The target is a helix-turn-helix transcriptional regulator from Eubacteriales, a member of a family best known for binding DNA. The chain modelled here may be a single domain of the full protein.

Target sequence: MYQLDYKAMKAKIDSSGMKQKVVAVKAGMKENHLCLILNGKRKCEAGEYISLCKALDIEPGILVKEVKTYEITGES

The site combines one face of a helix (Tyr6, Lys7, Ala8, Ala11, Ser15) with a strand and the chain's C-terminal tail (Val64 to Ser76), bordered by the N-terminal residues and the loop at Gly61 to Leu63. It offers greasy patches, several lysines and an acidic residue, Glu71. The binder is a nanobody, whose three CDR loops supply most of its contacts. Both chains are numbered sequentially from their first residue. All structures and all effects on binding described here are computed, and none has been tested at the bench.

Starting nanobody: QVQLVESGGGLVQAGGSLRLSCAASGFTLSTYNVHWYRQAPGKEREWVAAILSADGSTHYADSVKGRFTISRDNAKNTVYLQMNSLKPEDTAVYYCNVDVSYYYRGTEDYWGQGTQVTVSS

Here is the predicted structure of the unmutated complex.
Amino acid sequence: MYQLDYKAMKAKIDSSGMKQKVVAVKAGMKENHLCLILNGKRKCEAGEYISLCKALDIEPGILVKEVKTYEITGES
Amino acid sequence: QVQLVESGGGLVQAGGSLRLSCAASGFTLSTYNVHWYRQAPGKEREWVAAILSADGSTHYADSVKGRFTISRDNAKNTVYLQMNSLKPEDTAVYYCNVDVSYYYRGTEDYWGQGTQVTVSS
């Protein structure tokens, strides 16, 4: 199972040369809405995720992380 | 047990270079997004750089672009931060960070102990 890595998304935005407000506008959302997503305070819906990836010109599979079902200390 | 250990800090003159290491034990670092942060005395912790696991892409804060390079050595389970053209403003404790998400337990942040970088004028 995978979920949005909001820290990775933030890193992509910060390195893009675009201000967060510009990215939000390109993705069709208010800056405050994007701010909450990037801080993990609001869930990112599938359509919102795709719109953000398009605004950043990246493939959707890049900004996700695997959700573990077990303790990583037991991983071999 | 899961550990991140930073090393490679020290005192260096302005214009000099240092390479920081973040060595992981207890898990495979290459499957996680890895970040470097720094914190100067009296300031909030500041994001510096990231290397993403999905595509290997590297990302930098504007303040370090062109001077710092993040890289990964999977055989050594280690991420590096090469810091060139160092400035006194780069003086801080540098931390590496990995977030791990668990299905029924949420996200756990793992941080190293930090390594001090001091840049003299």

Each round changes one or two binder residues in the best design so far, called the baseline.

## Round 1: D55Y

The mutation D55Y, in CDR2, brings a predicted gain and becomes part of the baseline. The original Asp55 lies against the target's Ile62. Tyr55 touches both Gly61 and Ile62, and a plausible reason for the gain is that an aromatic ring suits this greasy, uncharged spot better than a carboxylate does. Elsewhere, binder Thr31 gains hydrogen bonds to Lys68, and Asn33 gains one to the backbone of Val64.

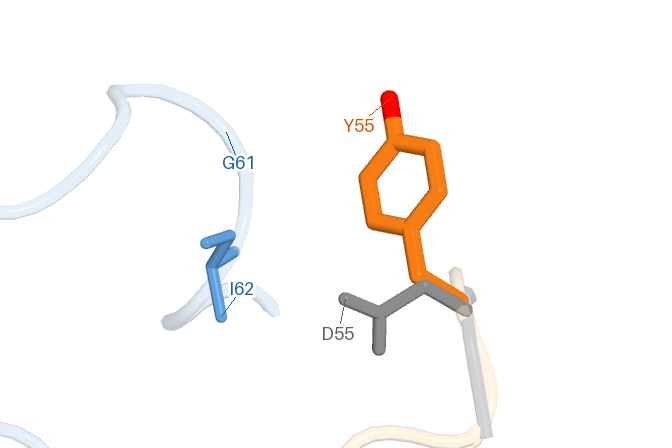
D55Y with the old side chain in gray, the new one in orange and target residues Gly61 and Ile62 in blue, the old binder being laid onto the new pose. Each close-up shows one of several predicted models, with close polar atoms joined by dashes; the text follows the consensus of the predictions, so the two can differ.

## Round 2: Y32I

With Y32I, in CDR1, predicted affinity is higher again, and the baseline now carries Ile32. Tyr32 rests on the target's Lys68 and Ile72, whereas the smaller Ile32 only grazes them. The contacts therefore do not explain the improvement. An aliphatic side chain may simply be adequate beside Ile72.

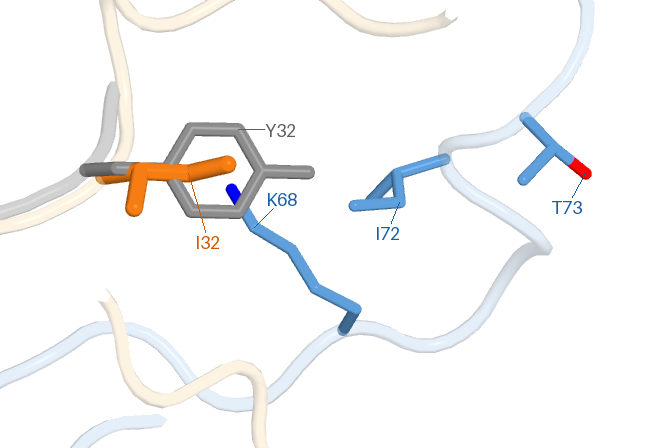
Y32I beside target residues Lys68, Ile72 and Thr73.

## Round 3: Y102F

Y102F, in CDR3, weakens the modelled interaction, so Tyr102 stays. That tyrosine lies across the target's Lys68, Tyr70, Glu71 and Ile72. Phe102 keeps only Lys68 and Tyr70. The mutation removes a single hydroxyl, which suggests that the polar end of the tyrosine matters near Glu71.

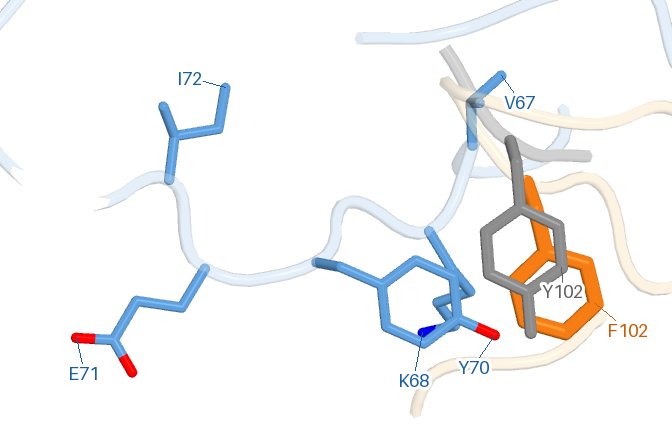
Y102F among target residues Val67, Lys68, Tyr70, Glu71 and Ile72.

## Round 4: G26E + Y103F

The pair G26E (CDR1) and Y103F (CDR3) gives a predicted loss, and neither mutation is kept. Gly26 shares a backbone-to-backbone hydrogen bond with the target's Gly74, which is gone with Glu26. Phe103 retains everything Tyr103 has: contact with Met1 and Thr69, and a backbone pairing with Lys68. The contacts point towards position 26, but the two changes were never modelled apart.

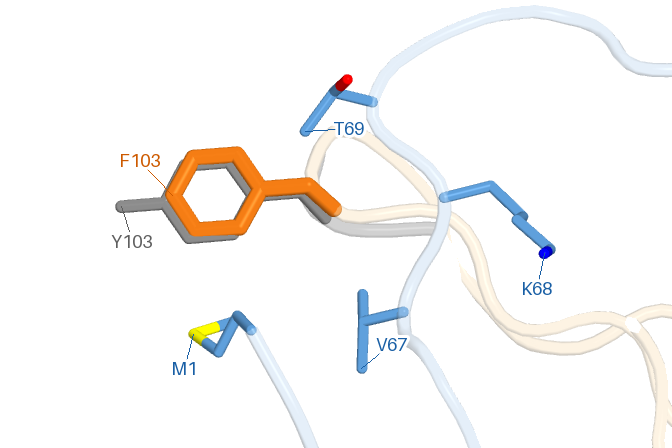
Y103F, one of this round's two mutations, near target residues Met1, Val67, Lys68 and Thr69.

## Round 5: Y103W

Y103W leaves predicted affinity about where it was, and the baseline is unchanged. Trp103 still touches Met1 and keeps the backbone pairing with Lys68, but gives up Thr69. Neighbouring Tyr104 of the binder picks up Thr69, along with Tyr70 and the backbone of Glu71. These shifts may offset one another.

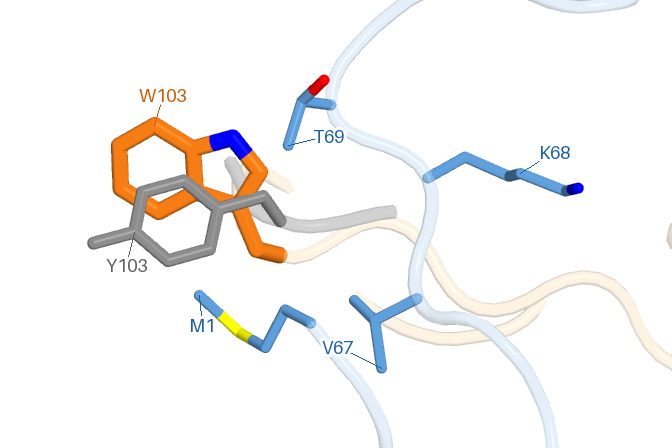
Y103W near target residues Met1, Val67, Lys68 and Thr69.

## Round 6: S101Y

S101Y, in CDR3, causes a large predicted loss and is dropped. Ser101 hydrogen-bonds to the target's Gln3 and Lys65 while its backbone pairs with Lys68. Tyr101 keeps the backbone pairing but swaps the other two bonds for contact with Gln3 and Val67. The salt bridge from binder Asp99 to Lys7 also disappears. The likely problem is bulk where a small polar group fits.

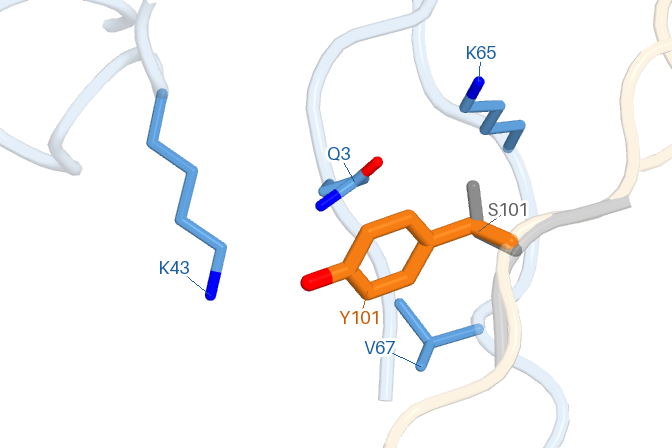
S101Y with target residues Gln3, Lys43, Lys65 and Val67.

## Round 7: D99K

For D99K, also in CDR3, the modelled interaction becomes far weaker, and Asp99 remains in the baseline. Asp99 forms salt bridges with two target lysines, Lys7 and Lys65. The model finds no reliable placement for the Lys99 variant, so its new contacts cannot be read. Charge offers a probable reason: a third lysine would be repelled by the other two.

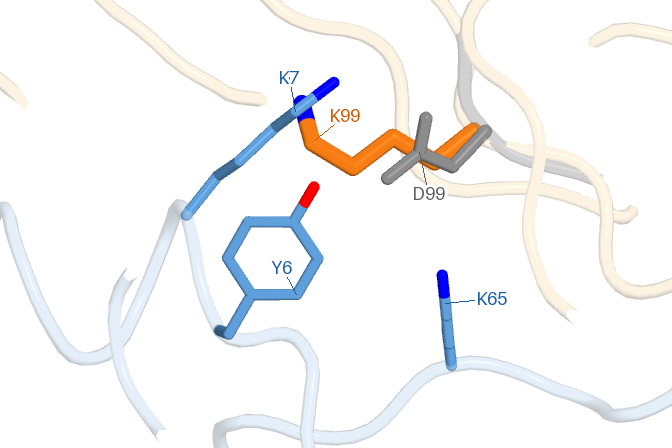
D99K laid onto the earlier design's pose, with target residues Tyr6, Lys7 and Lys65.

## Round 8: F27V + N97I

F27V (CDR1) together with N97I (CDR3) is predicted to bind much more weakly, and both are discarded. Phe27 sits on the target's Ile72, a contact Val27 does not hold. Asn97 hydrogen-bonds to Lys7, while Ile97 merely brushes it. Losing a greasy contact and a polar one could each hurt, and this round cannot apportion the damage.

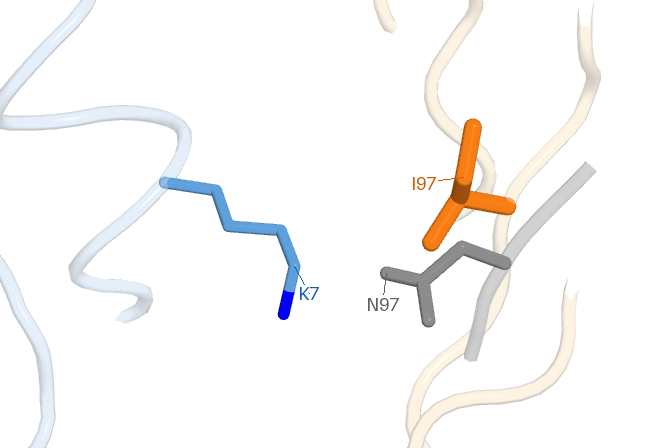
N97I, one of this round's two mutations, beside target residue Lys7.

## Round 9: Y102K

Returning to position 102, Y102K produces a large predicted loss, so the tyrosine stays once more. Its broad contact with Lys68, Tyr70, Glu71 and Ile72 shrinks to a glancing touch on Val67 and Lys68. Thr31 also loses its hydrogen bonds to Lys68. A lysine has no ring to spread over this surface, and it brings positive charge close to Lys68, which probably counts against it.

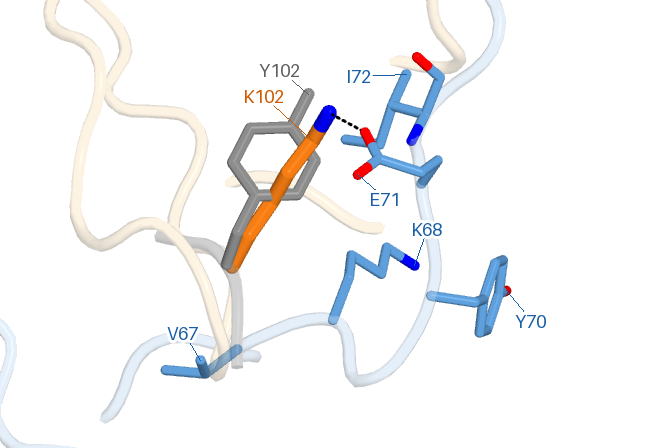
Y102K among target residues Val67, Lys68, Tyr70, Glu71 and Ile72.

## Round 10: R105E

R105E, in CDR3, makes predicted affinity far lower, and the baseline keeps its arginine. Arg105 forms a salt bridge with the target's Glu71. Glu105 has no lasting contact, as might be expected when two negative charges face each other.

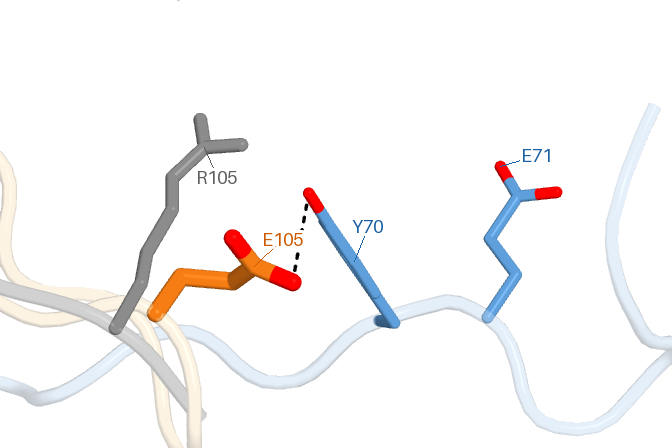
R105E near target residues Tyr70 and Glu71.

## Round 11: V100I + Y103R

V100I and Y103R, both in CDR3, together make almost no predicted difference, and the baseline stands. Ile100 rests on Ile72 just as Val100 does, one aliphatic group replacing another. Arg103 preserves the contacts with Met1 and Thr69 and the backbone pairing with Lys68. With so little altered at either position, an even result is unsurprising.

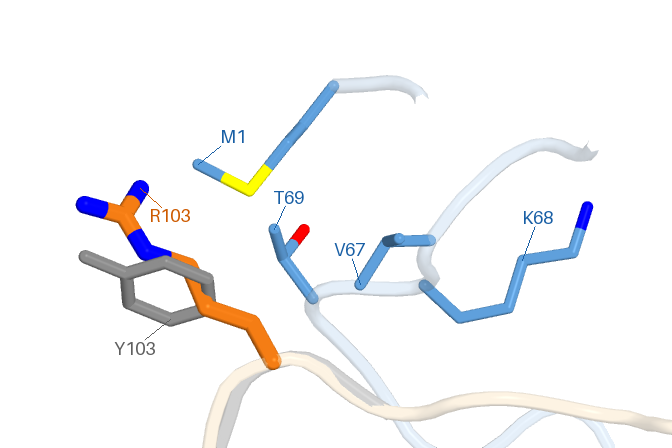
Y103R, one of this round's two mutations, near target residues Met1, Val67, Lys68 and Thr69.

## Round 12: T28K + D99E

T28K (CDR1) plus D99E (CDR3) yields a predicted loss, and neither is adopted. Residue 28 hovers at the edge of Glu75 and Ser76 both before and after. Glu99 keeps the salt bridge with Lys65 but gives up the one with Lys7, reaching Tyr6 instead. The charge is unchanged, so the longer side chain may fit less well here, though T28K cannot be excluded as a contributor.

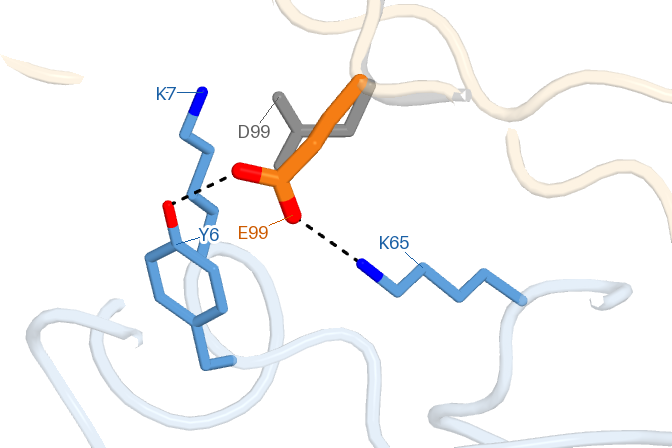
D99E, one of this round's two mutations, with target residues Tyr6, Lys7 and Lys65.

## Round 13: Y55V + D109E

Y55V (CDR2) and D109E (CDR3) together raise predicted affinity, and both enter the baseline. Tyr55 has by now only a light touch on Gly61 and Ile62, while Val55 settles against Ile62. Glu109 maintains the salt bridge that Asp109 makes with Lys7. A compact greasy side chain plausibly suits Ile62, but the gain belongs to the pair.

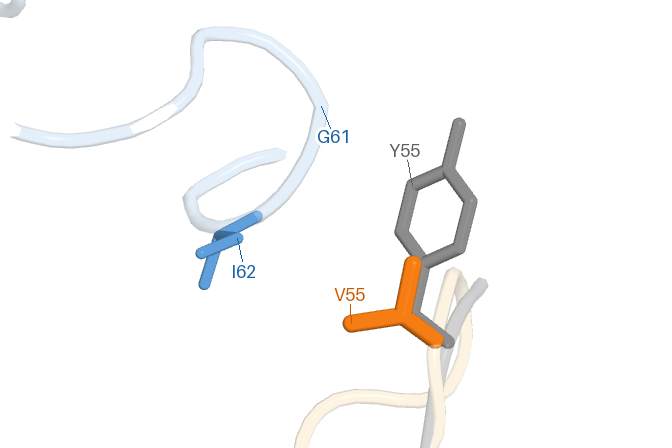
Y55V, one of this round's two mutations, beside target residues Gly61 and Ile62.

## Round 14: L52F + N97D

Combining L52F (CDR2) with N97D (CDR3) results in a large predicted loss, leaving the baseline as it was. Phe52 retains Leu52's contacts with Ala8 and Leu63 and adds Ile62. Asp97 replaces a hydrogen bond to Lys7 with a salt bridge, yet Asp99 loses its own bridge to Lys65. One possibility is that crowding acidic groups near Lys7 disturbs Asp99, but the share due to each mutation is unknown.

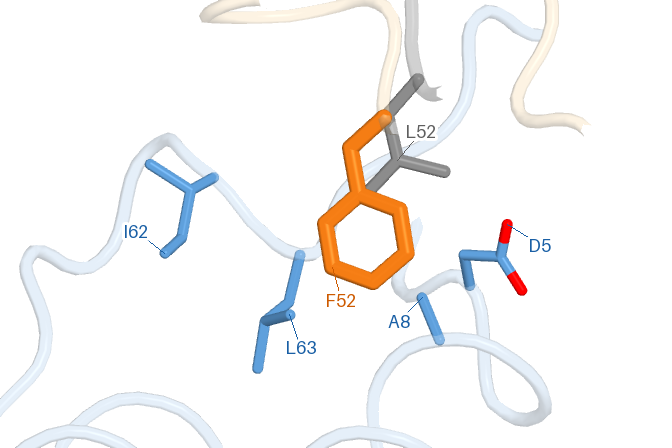
L52F, one of this round's two mutations, near target residues Asp5, Ala8, Ile62 and Leu63.

## Round 15: Y102L

Y102L leaves the modelled interaction much weaker, and Tyr102 is retained. In the current baseline this tyrosine touches Lys68, Tyr70 and Glu71, and hydrogen-bonds to Glu71 and to the backbone of Ile72. Leu102 keeps only Tyr70. Leucine is greasy but has neither ring nor hydroxyl, which probably accounts for the loss.

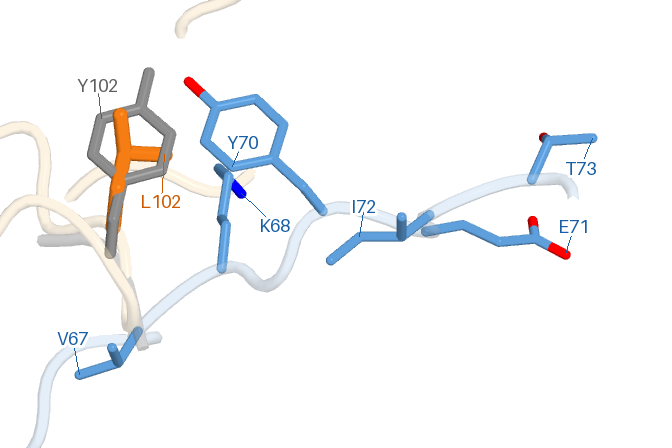
Y102L among target residues Val67, Lys68, Tyr70, Glu71, Ile72 and Thr73.

## Round 16: N97Q

N97Q, tested alone, lowers predicted affinity and is not kept. Asn97 hydrogen-bonds to Lys7, whereas Gln97 touches the same lysine without that bond. Both side chains carry the same amide, so the extra length is the likely fault.

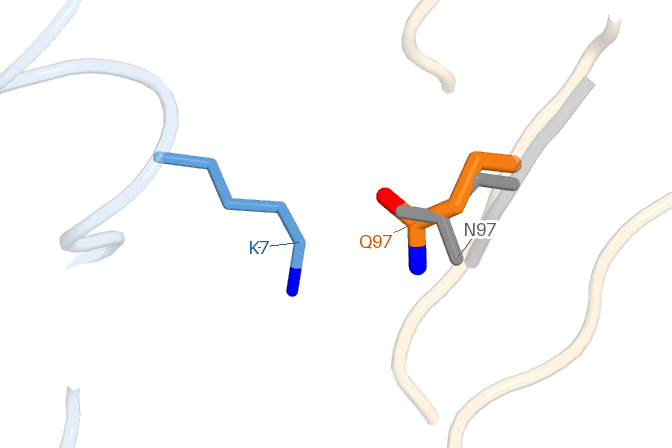
N97Q beside target residue Lys7.

## The final design

The best design overall is the baseline set in round 13. It differs from the start by Y32I, D55V and D109E, and its predicted affinity is far higher.

Final nanobody: QVQLVESGGGLVQAGGSLRLSCAASGFTLSTINVHWYRQAPGKEREWVAAILSAVGSTHYADSVKGRFTISRDNAKNTVYLQMNSLKPEDTAVYYCNVDVSYYYRGTEEYWGQGTQVTVSS

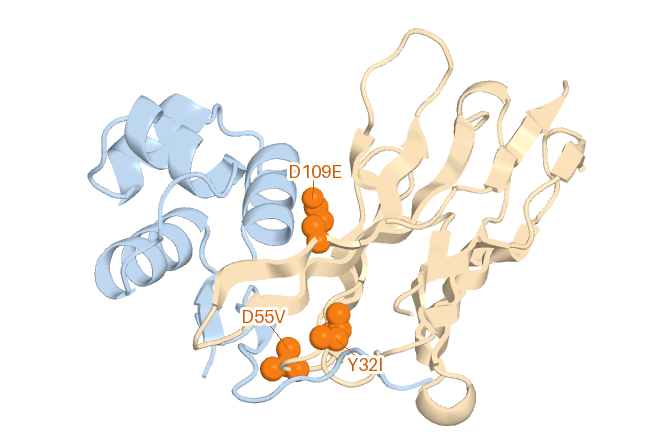
The whole final complex, with the target in pale blue, the binder in pale orange and the side chains that differ from the start as orange spheres.

## What this target wants from a binder

The predictions favor a CDR3 that matches the target's charges. Position 99 should be aspartate, facing Lys7 and Lys65: lysine there is heavily penalised, and glutamate did worse in a pair. Position 105 should be positive, opposite Glu71. An acidic residue at 109 can reach Lys7, and both aspartate and glutamate do so.

Position 102 calls for tyrosine, whose ring and hydroxyl both appear to matter: phenylalanine is worse, and leucine and lysine are much worse. Position 101 favors a small polar serine over a bulky tyrosine. Asparagine suits position 97. Glutamine alone is worse there, and isoleucine and aspartate both appeared in pairs that lost heavily. Position 103 looks more forgiving, since tryptophan alone, and arginine alongside V100I, changed little, and every variant kept the backbone pairing with Lys68.

Around Ile62 and Ile72, uncharged and mostly greasy side chains do well. At position 55, tyrosine improves on aspartate, and valine did better still, though alongside D109E. At position 32, isoleucine is preferred to tyrosine for reasons the contacts leave open. Phe27, Leu52 and Gly26 are reasonable to keep, but each was changed only in a pair, so their individual importance is unsettled.

The main things to avoid are a charge facing its like, bulk at position 101, and the loss of the tyrosine at 102.